A phenylalanine in a helix, with leucines close by, is the most distinctive residue of the site considered here. The target was a Leptospira protein annotated as "polyketide cyclase/dehydrase and lipid transport", possibly just one domain of it, and the binder was an antibody Fv. All structures, and all verdicts on whether a substitution helped or hurt binding, came from computation rather than experiment.

Target sequence: MIETKVETLIHKPITEVFSYVRNMLNQTSYNKSIHSVEAINPEATEYKIKIDLGIFHLNEIYKIDEVKENKLIIASCTANGMKFTDRYEFIEDGNHCHLVISDKMELNGLFKLSEGLVKMNLKSQMNENLQSLKKNIESISL

Starting Fv: VH: DVQLQESGPSLVKPSQTLSLTCSVTGDSITSDVWSWIRKFPGNRLEYMGYVDKKGSTFYNPSLKSRISITRDTSKNQYYLDLNSVTTEDTATYYCANGEVPYWGQGTLVTVSA VL: DIVLTQSPATLSVTPGNSVSLSCRASQSRLQFRHWYQQKSHESPRLLIKYMSERVSGIPSRFRGRGRGTRFRLSINSVETEDFGMYFCQQLSPFTATFGGGTKLEIK

Co-folded model of the target and the binder:
Amino acid sequence: MIETKVETLIHKPITEVFSYVRNMLNQTSYNKSIHSVEAINPEATEYKIKIDLGIFHLNEIYKIDEVKENKLIIASCTANGMKFTDRYEFIEDGNHCHLVISDKMELNGLFKLSEGLVKMNLKSQMNENLQSLKKNIESISL
Amino acid sequence: DVQLQESGPSLVKPSQTLSLTCSVTGDSITSDVWSWIRKFPGNRLEYMGYVDKKGSTFYNPSLKSRISITRDTSKNQYYLDLNSVTTEDTATYYCANGEVPYWGQGTLVTVSA
Amino acid sequence: DIVLTQSPATLSVTPGNSVSLSCRASQSRLQFRHWYQQKSHESPRLLIKYMSERVSGIPSRFRGRGRGTRFRLSINSVETEDFGMYFCQQLSPFTATFGGGTKLEIK
Repeated sequence: MIETKVETLIHKPITEVFSYVRNMLNQTSYNKSIHSVEAINPEATEYKIKIDLGIFHLNEIYKIDEVKENKLIIASCTANGMKFTDRYEFIEDGNHCHLVISDKMELNGLFKLSEGLVKMNLKSQMNENLQSLKKNIESISL
Repeated sequence: DVQLQESGPSLVKPSQTLSLTCSVTGDSITSDVWSWIRKFPGNRLEYMGYVDKKGSTFYNPSLKSRISITRDTSKNQYYLDLNSVTTEDTATYYCANGEVPYWGQGTLVTVSA
Repeated sequence: DIVLTQSPATLSVTPGNSVSLSCRASQSRLQFRHWYQQKSHESPRLLIKYMSERVSGIPSRFRGRGRGTRFRLSINSVETEDFGMYFCQQLSPFTATFGGGTKLEIK
């Protein structure tokens, strides 16, 4: 089990931060590992995603498992040899939002041999993605 | 800083079980994934399997009916048992940690009548 | 099942010259790719992980690269300590396989 957590203060109201993050189509704007996102059901709770991890790429289903408006989003993905659960927590801080993103990842089969490197790459990538997310939200005019 | 050393018999008769021990120092075996790998005469390498941090195993499908990997956390050791060996199982056997920068020195096991 | 084909089987080189070792995977699906070195009377050691990342302590004259089904190990200005066996490896969720090896020897 790999556990990674990143957090930041976003200088926008919690409702704007939540709306941006809840729309999973926005992932391609800030998450470098995701090349495409496509809702596959009318409720927009399941998405087909193309993930690029450098030397290979994946086509997977990203499911929103739980939503608490302006508080929490839990989503998960099962890929061949790995699965992960993302937890997005939104905490009001005056007129701003403290965003916490946590990931729990399980590597299966022989990918367990690479757990240390995957953890290092994941944390670095999540920090970069969070910085891009913050920049995008704070630069709106969306 | 992690050191691994294989031990066990160097000669095993056909149809018997090949049993090896890997002794680990410098880290707890519950903190990593631990593998067995063998090298045949002629320099062919084969990945055999592992035991993980929780004691769960993975086995190469070509060996699945014959292989067992176990551990003893109190001795900081893990083990290979390979059943029903033939002369084709003659190889140098290595233990290795899961991130694969550290291998044991290897032990040659000859299967011969 | 992913088969790795290494070429050449033997590569003779004069120290100071550069060489390139080839490995071809039968499929380019989800896998990690590594290079190992094994000198005479030694255990294999990991040289390059994830196709191109040198392990700590590996000299910069070793360089891995690849795309699709093909990946290569380059050794610039071979030193006498570099002679020995080189193996490529693939690691997928359900299988791990090694190439047949390339022997690097003095010309």

Numbering runs sequentially along each chain. Binder residues are marked VH or VL, and unmarked residues are the target's. Each candidate was compared with the parent, the best design up to that point. The starting Fv could not be placed on the target with confidence.

## Candidate 1: VH 98

G to Y at position 98 of VH, in CDR-H3, ranked lower than the parent. It put a large aromatic ring where there had been no side chain. Neither version had a reliable pose, so contacts could not explain the result.

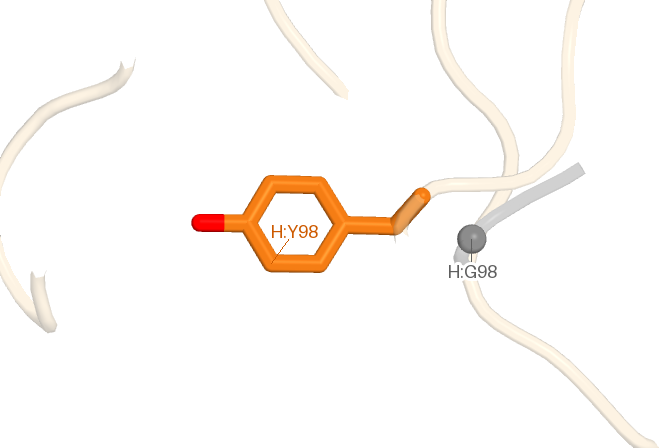
G to Y at VH 98, with the old binder laid onto the new pose and no target residue near enough to draw; close-ups show old side chains in gray, new ones in orange and target residues in blue. These views use one predicted model apiece and draw its polar contacts as dashes; the text goes by what most predictions agree on, which may be fewer bonds.

## Candidate 2: VL 95

With T to Y at position 95 of VL, in CDR-L3, computed binding went down. Trading a small branched side chain for an aromatic one left the placement uncertain, with no dependable contacts to interpret.

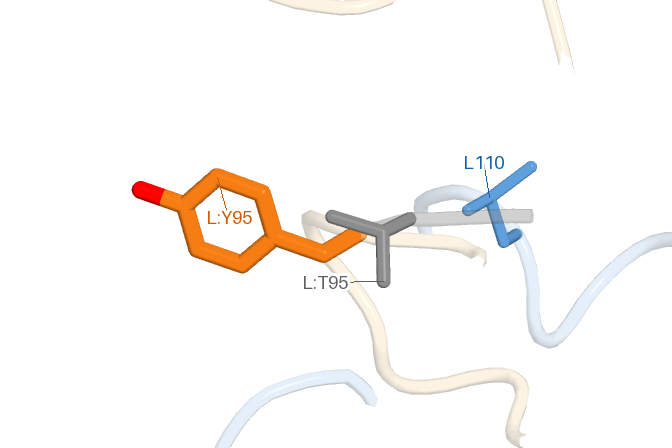
T to Y at VL 95, shown with target L110.

## Candidate 3: VL 91

L to F at position 91 of VL, also in CDR-L3, scored below the parent. The side chain stayed hydrophobic but became larger and more rigid. The pose was still unresolved, and the cause of the decline was unclear.

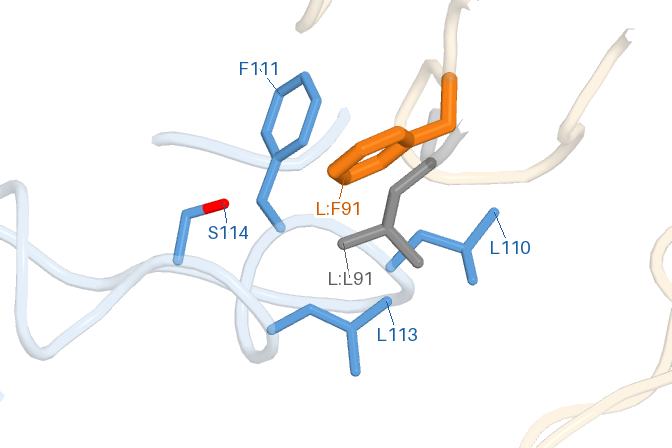
L to F at VL 91, shown with target L110, F111, L113 and S114.

## Candidate 4: VL 93

P to N at position 93 of VL ranked worse. Proline restricts the backbone, so asparagine may have loosened CDR-L3, but neither design was placed well enough to check that.

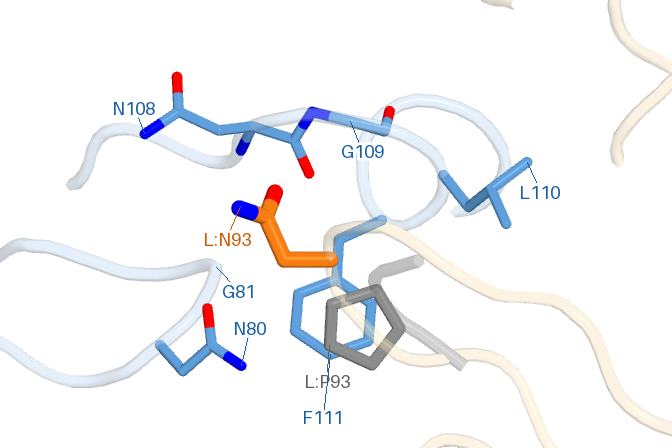
P to N at VL 93, shown with target N80, G81 and N108 through F111.

## Candidate 5: VL 92

S to E at position 92 of VL was expected to enhance affinity, and this candidate became the parent. A credible pose now appeared, in which VL E92 just grazed the helical residues L110 and F111. Such light contact between an acid and hydrophobic side chains hardly explained the gain. An indirect effect on the shape of CDR-L3 was one possibility.

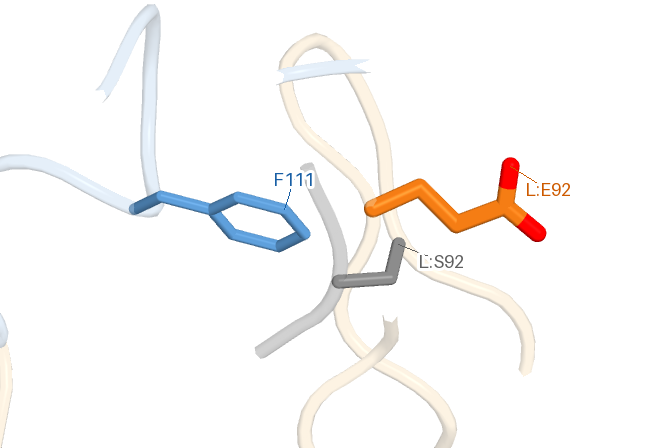
S to E at VL 92, shown with target F111.

## Candidate 6: VH 98

G to L at position 98 of VH scored below the new parent. The glycine had brushed L113, and with leucine the pose became unreliable. Since tyrosine had also fared worse here, CDR-H3 may have needed glycine's small size or backbone freedom.

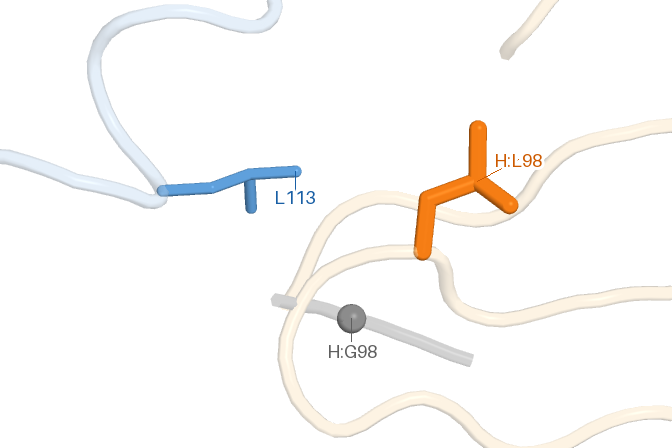
G to L at VH 98, shown with target L113.

## Candidate 7: VL 30

Computed binding fell sharply with L to V at position 30 of VL, in CDR-L1. The leucine had nestled against F56, A79, M82 and F111, a hydrophobic patch where loop, strand and helix met. With valine, the Fv could no longer be placed reliably. The shorter side chain, branched next to the backbone, probably could not fill that patch.

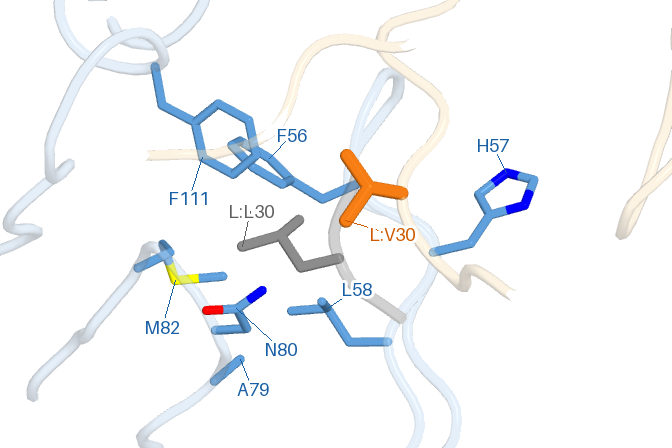
L to V at VL 30, shown with target F56, H57, L58, A79, N80, M82 and F111.

## Candidate 8: VH 99 and VL 31

E to R at position 99 of VH, together with Q to S at position 31 of VL, ranked higher, and both were carried forward. In CDR-H3, VH E99 had rested against L113, which the arginine only skimmed.

In CDR-L1, VL Q31 had made glancing contact with I55, F56, H57 and F111, whereas VL S31 formed a main-chain hydrogen bond with the backbone of strand residue H57. VL S28 also came to lie against H57 and N59, and VL R33 against H57. The smaller serine may have let the loop approach the strand, but neither substitution was tested alone, so the credit could not be divided.

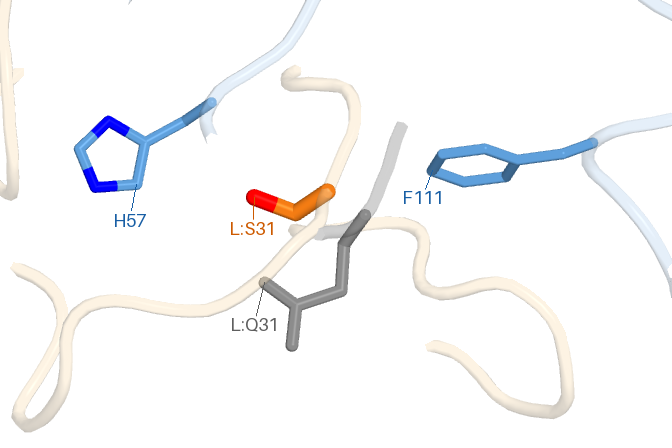
Q to S at VL 31, shown with target H57 and F111.

## Candidate 9: VL 92

E to G at position 92 of VL ranked far worse. The glutamate had only lightly touched L110 and F111, yet the glycine version had no trustworthy pose. That suggested a structural role for the residue, with glycine perhaps leaving CDR-L3 too flexible.

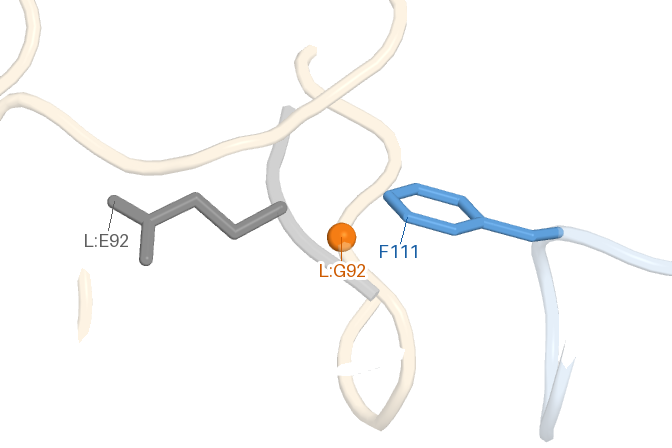
E to G at VL 92, shown with target F111.

## Candidate 10: VL 91

L to W at position 91 of VL was expected to reduce affinity. The leucine had sat firmly against L110, while tryptophan made only marginal contact with L110 and F111. VL F94 also lost its hold on loop residues N80, G81 and N108. Taken with the earlier phenylalanine result, this suggested that an aromatic ring was too bulky here and disturbed CDR-L3.

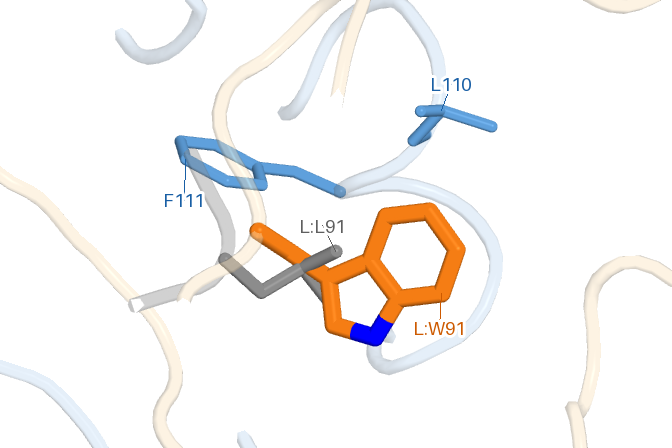
L to W at VL 91, shown with target L110 and F111.

## Candidate 11: VL 32

F to L at position 32 of VL, in CDR-L1, scored far below the parent. The phenylalanine had spanned from loop residues I55 and F56 to helix residues F111, S114 and V118. Leucine kept I55, F56 and F111 but fell short of S114 and V118.

VL S28 also lost its hydrogen bond to H57 and its packing against H57 and N59. Meanwhile, VH Y47 met L110, and VH Y50 met G109 and hydrogen-bonded to its backbone. The Fv seemed to have shifted, and the new VH contacts apparently did not compensate.

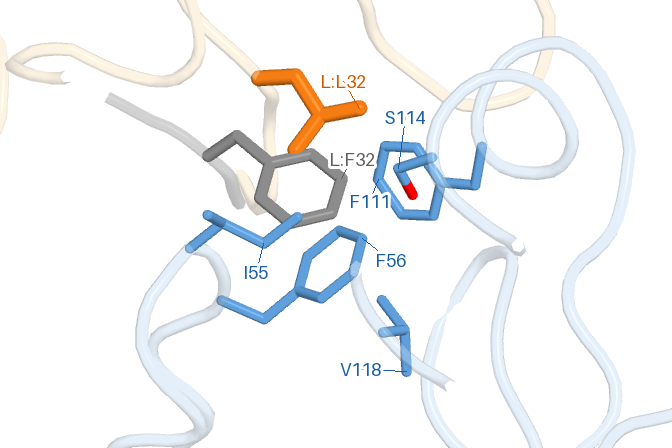
F to L at VL 32, shown with target I55, F56, F111, S114 and V118.

## Candidate 12: VH 33

V to L at position 33 of VH, in CDR-H1, ranked much lower. The valine had leaned on L113, and with leucine the placement became doubtful. Both are hydrophobic, so the likelier problem was shape, with the longer side chain crowding the helix or neighboring binder residues.

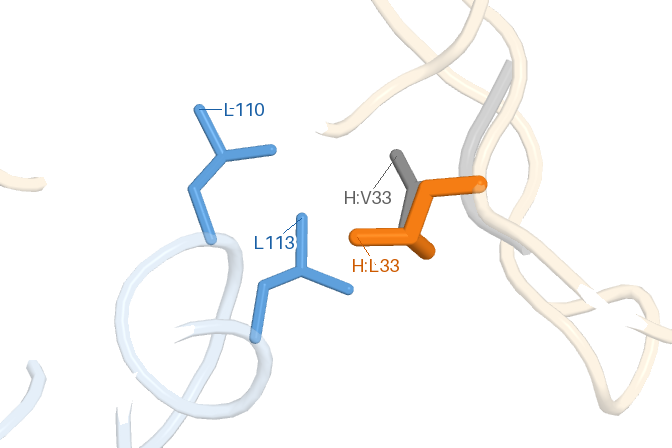
V to L at VH 33, with the variant laid onto the parent's pose, shown with target L110 and L113.

## Candidate 13: VL 32

Computed binding went up with F to M at position 32 of VL, making this the new parent. Methionine gave up the ring's contact with V118 but kept I55, F56, F111 and S114. VL S28 gained a hydrogen bond to N59, and framework residue VL R67 gained one to the backbone of I34. VL S28 no longer packed against H57, nor VL L30 against F56.

Both leucine and methionine lost V118, so that contact appeared dispensable. Methionine's longer, flexible chain still reached S114, which may explain why the two fared so differently.

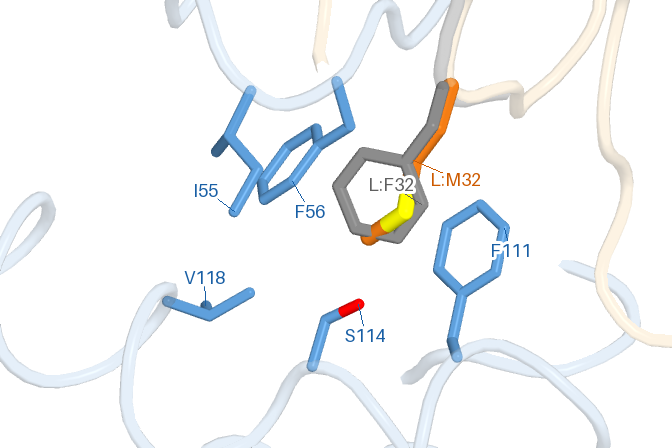
F to M at VL 32, shown with target I55, F56, F111, S114 and V118.

## Candidate 14: VL 92

E to G at position 92 of VL, now alongside VL M32, scored far below the parent. This time a pose held, and glycine grazed L110 and F111 as glutamate had. New contacts formed between VL L30 and F56, VL M32 and L110, and VL P93 and N80. However, VL S28 lost its hydrogen bonds to H57 and N59 and its packing against N59. The glutamate therefore seemed to matter indirectly, perhaps by helping to keep CDR-L1 aligned with the strand.

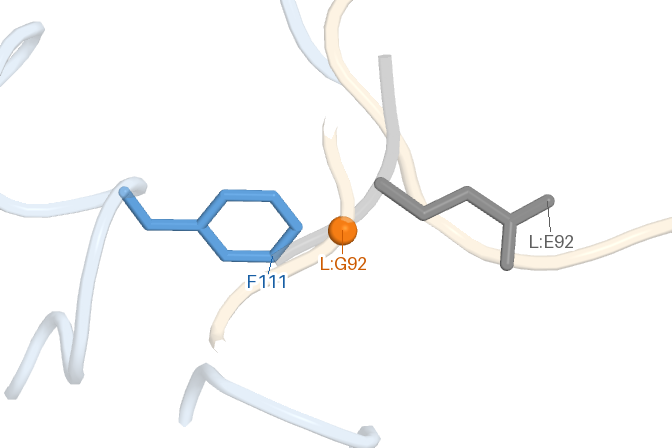
E to G at VL 92, shown with target F111.

## The resulting design

Candidate 13 was the best overall, ranking far above the start with a confidently predicted interface. It carried E to R at position 99 of VH and, in VL, Q to S at position 31, F to M at position 32 and S to E at position 92.

Final Fv: VH: DVQLQESGPSLVKPSQTLSLTCSVTGDSITSDVWSWIRKFPGNRLEYMGYVDKKGSTFYNPSLKSRISITRDTSKNQYYLDLNSVTTEDTATYYCANGRVPYWGQGTLVTVSA VL: DIVLTQSPATLSVTPGNSVSLSCRASQSRLSMRHWYQQKSHESPRLLIKYMSERVSGIPSRFRGRGRGTRFRLSINSVETEDFGMYFCQQLEPFTATFGGGTKLEIK

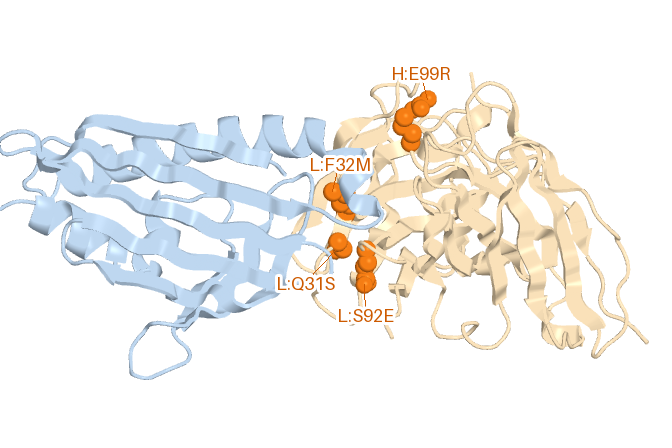
The whole final complex, with the target in pale blue, the binder in pale orange and side chains that differ from the start as orange spheres.

## What the predictions favored

The predictions favored an interface led by VL, with well-fitted hydrophobic side chains around F111. Leucine suited VL 30, against L58, M82 and F111. Methionine, long and flexible, suited VL 32, between I55, F56, F111 and S114. Along the helix, VL L91 and VH Y50 covered L110, VH V33 met L113, and VL Y50 lay against I55, S114 and L117, hydrogen-bonding to S114.

In CDR-L3, VL P93 touched G81 and F111 and made a backbone hydrogen bond with L110, while VL F94 covered N80, G81, N108 and G109. Glutamate was preferred at VL 92 despite its slight contact.

The strands took polar partners. VL S28 hydrogen-bonded to H57 and N59, and VL S31 paired with the H57 backbone. D52 formed salt bridges with VL R33 and VL R67 and a hydrogen bond with the backbone of VL G68. Of these positions only VL 31 was varied, and never alone, so their importance rested mainly on the modelled structure.

The predictions argued against added bulk at VH 33, VH 98, VL 91 and VL 95, shorter branched side chains at VL 30 and VL 32, glycine at VL 92 and asparagine at VL 93.